Fitting a nanobody to a helical patch on a nucleotidyl transferase domain

A protein surface built from helices rich in alanine gives a binder little to hold. Its hydrophobic side chains are mostly short, and the histidines and charged residues among them must give up water if they are to be buried. That is the problem posed by this site on a polymerase nucleotidyl transferase domain-containing protein from an unclassified Limnothrix. All structures and outcomes here are computed predictions, and none comes from an experiment.

The target sequence is: MPPLPFDVDRLITLCQAHHVCKIGLFGSMARGEATDNSDIDLVVTFDRPTSLLACIALEQALAAALDRPVDLLTEGAISPYLRNDILSELKIIYDANQDSQKLDFVNHEKIQ

The starting nanobody is: EVQLVESGGGLVQAGGSLRLSCVASGITISKESMAWYRQPPGNERDWVATIWGGRTVYADSVKGRFTVSRDNAKNTLYLQMNSLEPEDTATYYCWDVDSEIWGQGTLVTVSS

Modelled complex:
């Protein structure tokens, strides 16, 4: 995985605080074409209903934490004309199910 | 009904310190993801810090100078601000992620 020009742990931590359970990266950073001026383009999944204003608050926090503009989308907000392109390049950088599966694996070792 | 009331703002010289308080009602702050935001005069609201679980994340511009803490017995969130700079001049808001409620804000003015 090519290194990303921003602090991925900060991204994940802030998203977790906002009840995000899945984070996908798209755009120039997912394609390996990012420059110093590239935006961060994200598709996120929340584990609960989330208002537009709360999404804006998270977007503001991410932009400040990562020191560059962030475009934060939910899957339902993706333009139908761009949906196939966005989803085809999407790189999943956080998925709470994978963290749950990792914890389950550790627990199975302890039972043995 | 959720209410958040900020206090502790005022005029302070550069290099000085202030402690802001955010008294919460209608929620239990120990169970919440909460954040501090600020709005400099004539500018958009900026993220300052988020506290979630046992973790706190800070904007780079305040890291090492600002500290978030909670007093669960008083249901109060604090922002300790040290080494204040004129760029820290803003109205400071606390915000609760789940209820999406903002406080009314407290003005901090840092003079050179």
């Amino acid at each position: 995985m090519p290194p990303l020009p921003f602090d991925v742990d900060r991204l994940i931590t802030l998203c977790q605080a906002h009840h995000v359970c899945k984070i996908g990266l798209f755009g120039s950073m997912a394609r390996g074409e990012a420059t110093d001026n590239s935006d961060i383009d994200l598709v996120v999944t929340f584990d609960r209903p989330t208002s537009l204003l709360a999404c804006i608050a998270l977007e503001q926090a991410l932009a400040a934490a990562l020191d560059r503009p962030v475009d934060l989308l939910t899957e339902g907000a993706i333009s139908p004309y761009l949906r196939n392109d966005i989803l085809s390049e999407l790189k999943i950088i956080y998925d709470a199910n994978q963290d749950s599966q990792k914890l389950d694996f550790v627990n199975h070792e302890k039972i043995q | 009904e959720v209410q958040l009331v900020e206090s502790g703002g005022g005029l302070v010289q550069a290099g000085g310190s202030l402690r802001l308080s955010c008294v919460a009602s209608g929620i239990t702050i120990s169970k919440e993801s909460m954040a501090w935001y600020r709005q400099p005069p004539g500018n958009e609201r900026d993220w300052v810090a988020t506290i979630w679980g046992g973790r706190t994340v800070y904007a780079d511009s305040v890291k090492g100078r600002f500290t978030v803490s909670r007093d669960n017995a008083k249901n109060t969130l604090y922002l300790q601000m040290n080494s204040l700079e004129p760029e820290d001049t803003a109205t400071y808001y606390c915000w609760d992620v789940d209820s999406e409620i903002w406080g009314q804000g407290t003005l901090v003015t840092v003079s050179s």

Residues are numbered sequentially along each chain, without an antibody numbering scheme. In the starting model, the binder's framework Trp47 lies against target Leu14, Ala61, Ala64 and Ala65. CDR2 follows the target helix from Arg10 to Ala17, and CDR3 reaches target His18, His19 and Arg48. Each mutant is made from the running best, initially this design.

The first mutant, T50K/R55K, gives a large predicted loss. In CDR2, Thr50 originally rests on target Leu14, while Arg55 grazes target Thr13 and Gln16. The mutant cannot be placed reliably. Burying a lysine against leucine is a plausible cause, though the swaps are not separated.

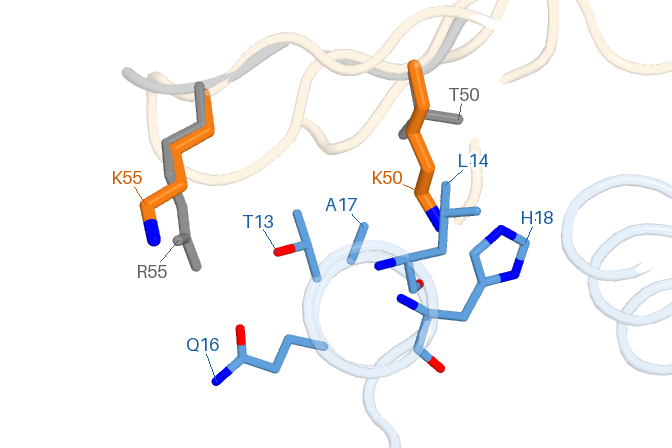
T50K/R55K is overlaid on the earlier pose near target Thr13, Leu14 and Gln16, with old side chains gray, new ones orange and target residues blue. Dashes in these pictures mark polar contacts in a single prediction; the discussion ignores those that don't recur across predictions.

T50V/V57Q also ranks far lower, and has no dependable pose. Valine keeps the shape of binder Thr50 but lacks its hydroxyl, and glutamine puts a flexible amide where binder Val57 meets target Thr13. Either could upset the fit of CDR2.

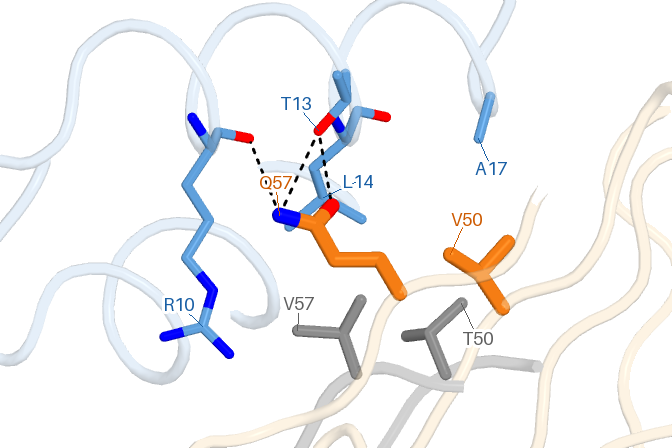
T50V/V57Q is shown with target Arg10, Thr13, Leu14 and Ala17.

With A59D/D98L, computed binding goes down. Binder position 59 stays at the fringe of the interface. In CDR3, Asp98 has a hydrogen bond to target His19 and a salt bridge to target Arg48, whereas leucine merely leans on that arginine. Losing those polar bonds probably contributes.

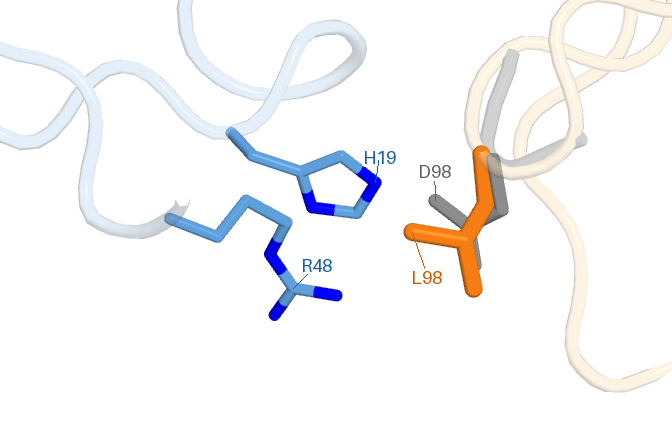
D98L is shown with target His19 and Arg48.

W52Q is predicted to impair binding severely. The indole of this CDR2 tryptophan covers target Gln16 and Ala17, and with glutamine no convincing complex forms. A narrow polar chain seems a poor substitute for a flat ring against the helix.

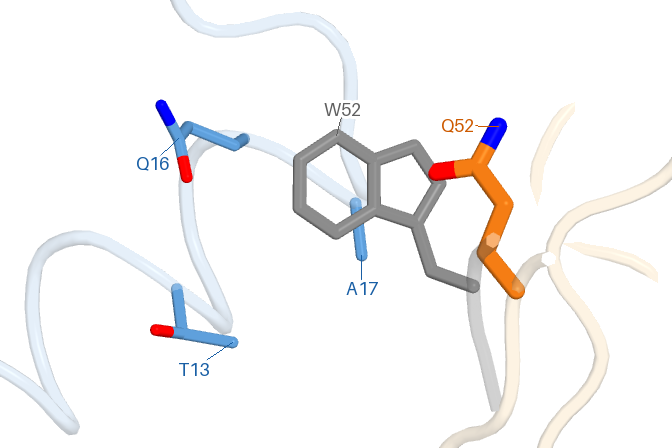
W52Q is overlaid on the earlier pose beside target Thr13, Gln16 and Ala17.

V97I brings a predicted gain and becomes the running best. Both side chains sit against target His18 from CDR3, and isoleucine's extra carbon may cover the imidazole better. The gain comes even though binder Asp98 loses its salt bridge to target Arg48 and its packing against His19.

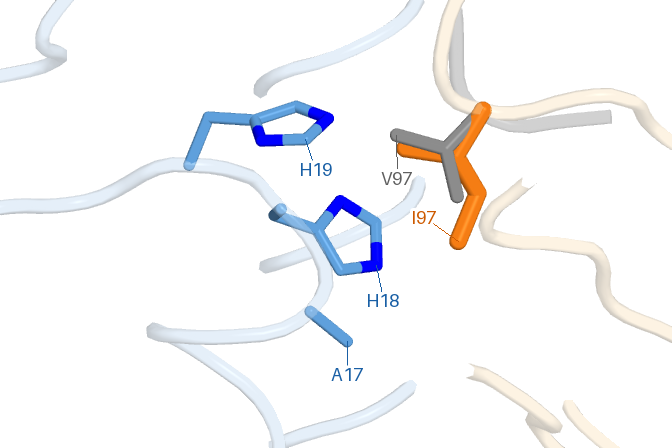
V97I is shown with target Ala17, His18 and His19.

W95R/I97T ranks lower. In CDR3, Trp95 spans target His18, Ala54 and Ala57, but arginine finds no lasting partner, and Thr97 only brushes target Ala17 and His18. Binder Glu100 also loses its hydrogen bonds to target Ser51. Both swaps remove hydrophobic surface, a likely source of the cost.

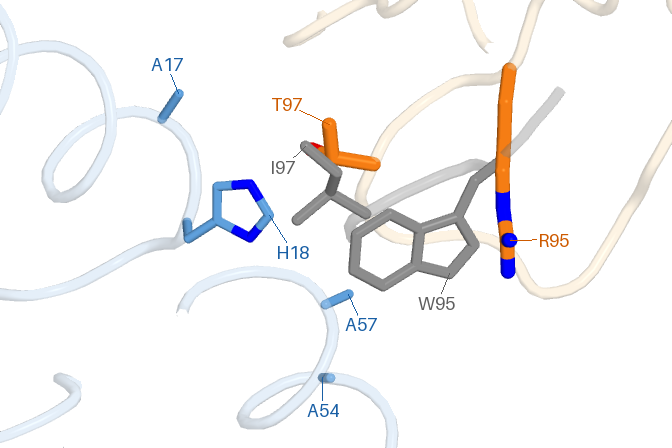
W95R/I97T is shown with target Ala17, His18, Ala54 and Ala57.

S33I is predicted to be very damaging. Ser33, in CDR1, nestles against target Ala17 and hydrogen-bonds to its backbone. The mutant has no trustworthy pose, suggesting that a bulky branched chain does not fit so near the helix.

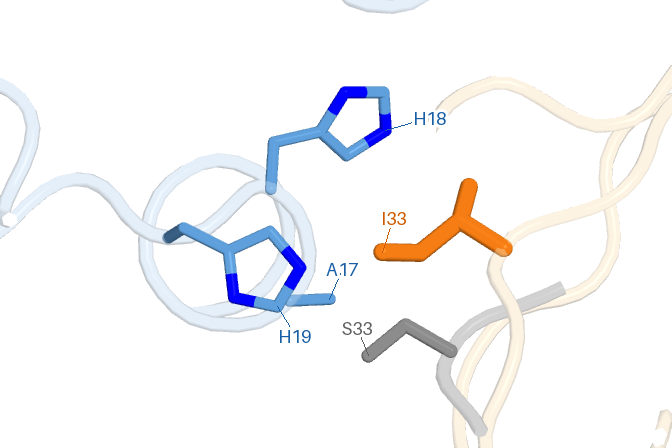
S33I is shown with target Ala17, His18 and His19.

For R55Y/D98I, computed binding falls sharply. The new tyrosine hydrogen-bonds to target Asp9 and lies against Arg10, while the isoleucine replaces a hydrogen bond to target His19 with simple packing. Elsewhere, binder Ser33 and Tyr37 lose their bonds to the target backbone, and binder Trp47 leaves target Leu14. The new contacts appear to come at the price of a shifted interface.

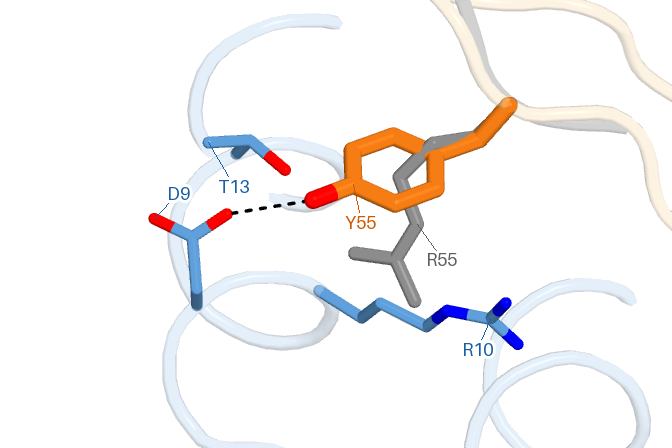
R55Y is shown near target Asp9, Arg10 and Thr13, with the old binder laid onto the new pose.

S33T gives a predicted loss. Threonine keeps both the packing and the backbone hydrogen bond at target Ala17, and binder Asp98 regains its salt bridge. The contacts do not explain the drop, although crowding by the added methyl would fit the isoleucine result.

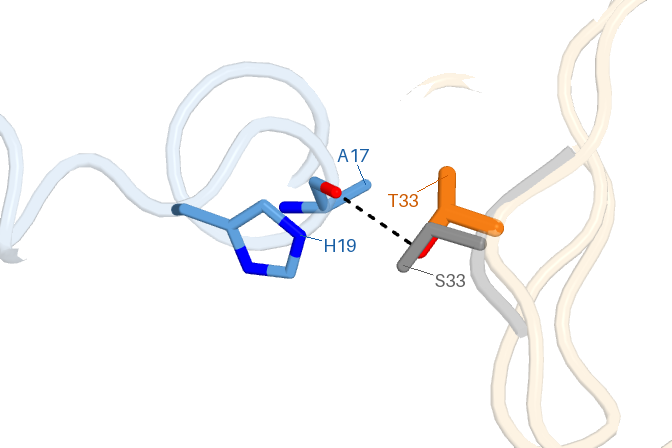
S33T is shown with target Ala17 and His19.

M34L is predicted to be tolerated, ranking about the same, and is not carried forward. Neither side chain at this CDR1 position keeps contact with the target.

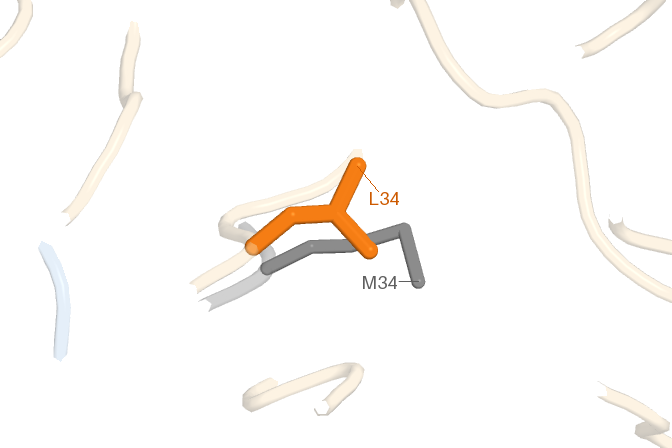
M34L is shown with no target residue near enough to draw.

T50F/D98H produces a large predicted loss, leaving no reliable pose. Phenylalanine may be too big for the space beside target Leu14, and histidine replaces the carboxylate that bonds to target His19. Their shares of the loss are unknown.

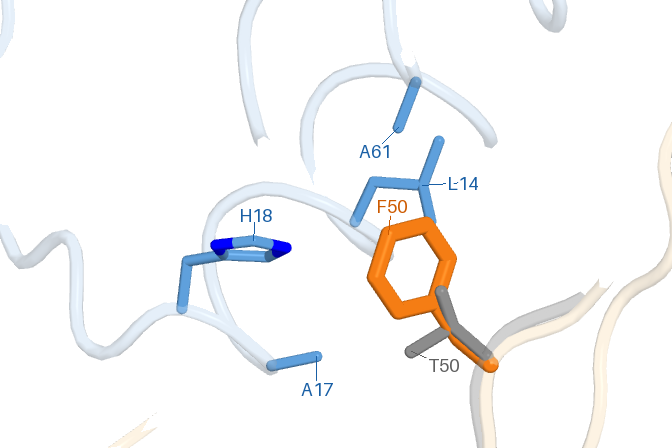
T50F is overlaid on the earlier pose among target Leu14, Ala17, His18 and Ala61.

I97L/D98G ranks far lower. Leucine still lies against target His18, but glycine gives up the hydrogen bond to target His19 and offers no contact in return. It may also make CDR3 more flexible.

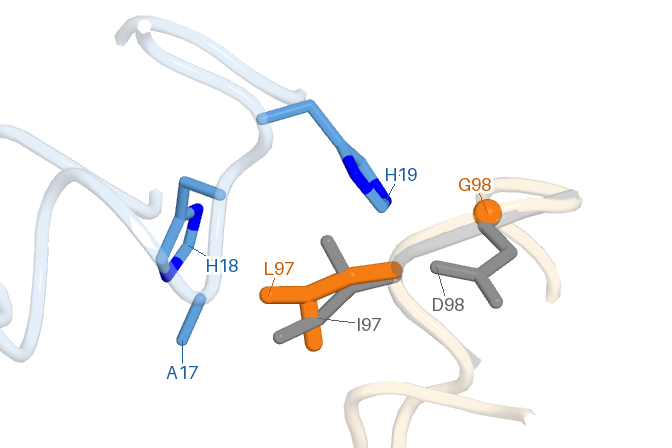
I97L/D98G is shown with target Ala17, His18 and His19.

Y58N/I97L is predicted to improve binding, and both swaps enter the running best. Binder position 58, in CDR2, bonds to target Arg10 through its backbone, so asparagine preserves that link, and Leu97 stays on target His18. Around them, binder Arg55 settles against target Thr13 and binder Val57 against target Arg10. Framework Asp60 trades its salt bridge with target Arg10 for a backbone-to-backbone hydrogen bond with target Ala64. Neither swap can take sole credit, but the presence of Leu97 here points to D98G as the likelier trouble in the previous mutant.

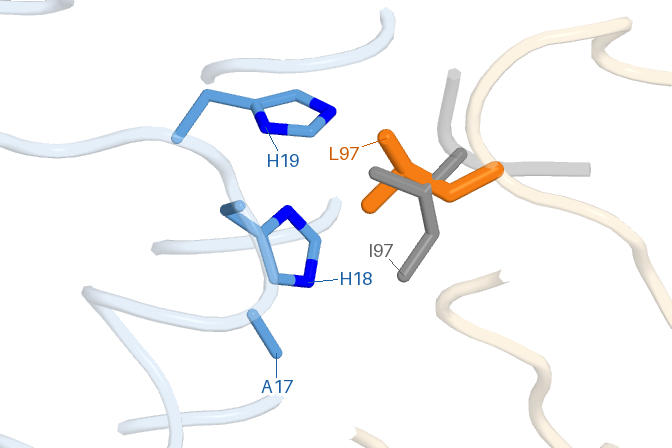
I97L is shown with target Ala17, His18 and His19.

With W52H/L97Y, computed binding goes up, making this the running best. Binder His52 touches target Thr13 as well as Gln16 and Ala17, and unlike glutamine it retains a flat ring. Binder Tyr97 covers target Ala17 and His18, hydrogen-bonds to His18, and uses its backbone to bond to His19. Binder Asp98 recovers the salt bridge to target Arg48, while binder Ser33 loses its hydrogen bond. Tyrosine's mix of aromatic and polar character plausibly suits the histidines, though the gain belongs to the pair of swaps.

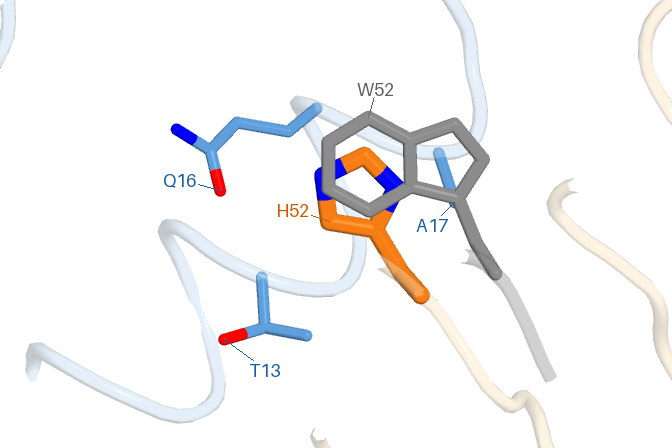
W52H is shown with target Thr13, Gln16 and Ala17.

S33G is predicted to impair binding greatly. Glycine removes the serine's remaining contact with target Ala17, and binder His52 comes away from target Thr13. Since the hydrogen bond is already gone, serine's value may lie in filling a small space or steadying CDR1.

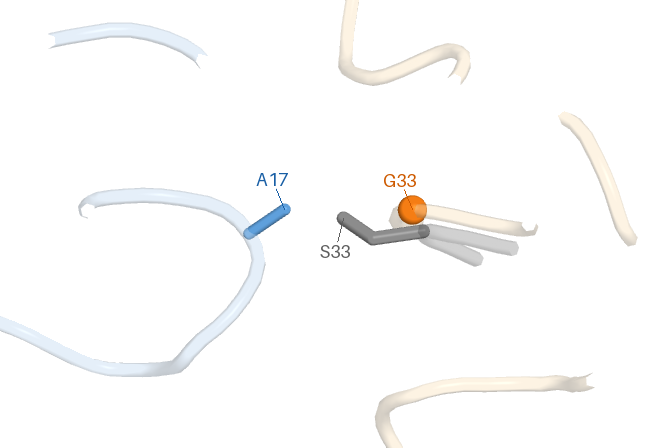
S33G is shown with target Ala17.

V57I/A59P ranks lower. In CDR2, isoleucine meets the same target residues as valine, Arg10, Thr13 and Leu14, and proline makes firmer contact with target Ala64. However, neighboring binder Asp60 loses its backbone bond to that alanine and its contact with target Asp67. Proline's rigidity or isoleucine's bulk may displace the segment.

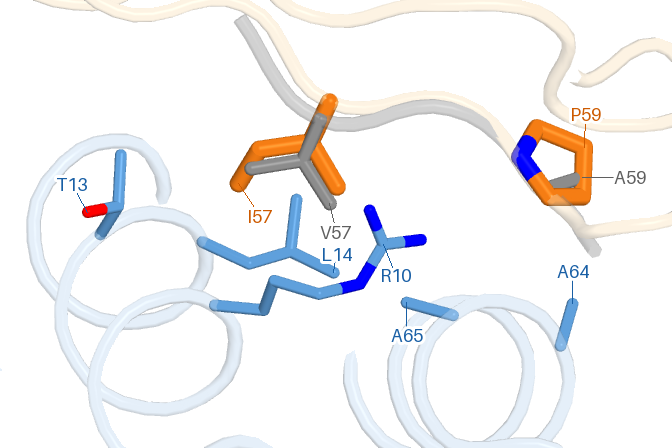
V57I/A59P is shown with target Arg10, Thr13, Leu14, Ala64 and Ala65.

T50Y/Y97Q sends computed binding steeply down, and no credible pose emerges. It puts a large ring beside target Leu14 while removing the tyrosine that engages target Ala17, His18 and His19. Either change could be responsible.

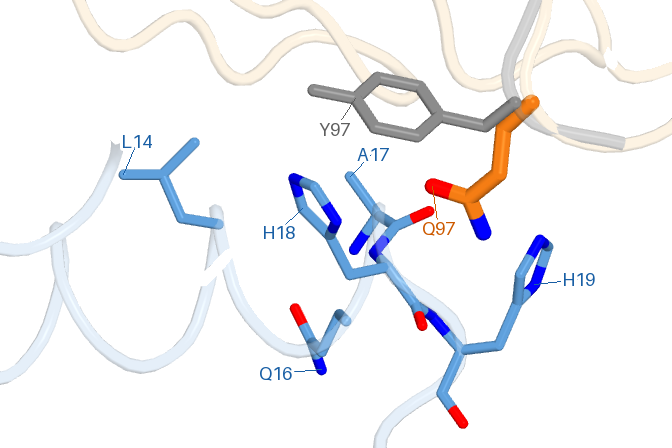
Y97Q is overlaid on the earlier pose near target Ala17, His18 and His19.

The best design overall carries W52H/Y58N/V97Y relative to the start, ranks far higher than it, and has a confidently predicted interface. Its sequence is: EVQLVESGGGLVQAGGSLRLSCVASGITISKESMAWYRQPPGNERDWVATIHGGRTVNADSVKGRFTVSRDNAKNTLYLQMNSLEPEDTATYYCWDYDSEIWGQGTLVTVSS

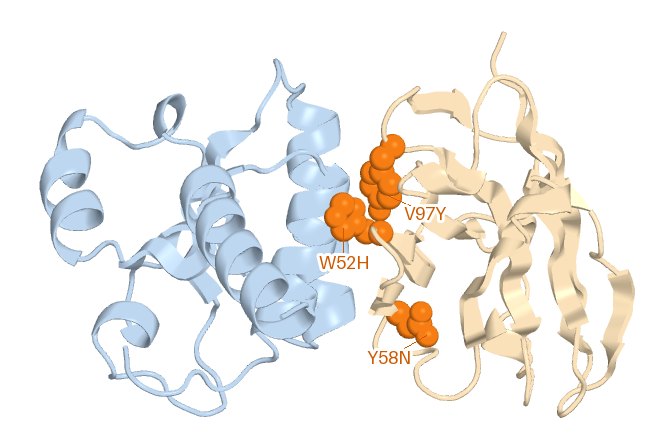
The final complex is shown with the target pale blue, the binder pale orange and the side chains that differ from the start as orange spheres.

The predictions favor a binder that fits closely along the target helix from Arg10 to His18. Binder Trp47, never varied, covers target Leu14 and the nearby alanines, with compact Thr50 and Val57 beside it. At binder position 52 they favor a flat ring, histidine or tryptophan, over glutamine. Position 97 needs a substantial side chain against target His18, and in the best design tyrosine adds hydrogen bonding there. Position 33 prefers serine to the smaller and larger residues tried. Binder positions 58 and 60 hydrogen-bond through their backbones, and Asp98 supplies a carboxylate for target His19 or Arg48.

The same predictions argue against replacing binder Thr50 or Asp98. Every mutant that does so ranks lower, although each carries a second swap. They also caution against adding bulk at binder position 33, stripping hydrophobic surface from CDR3, or gaining contacts at the rim while the central ones slip.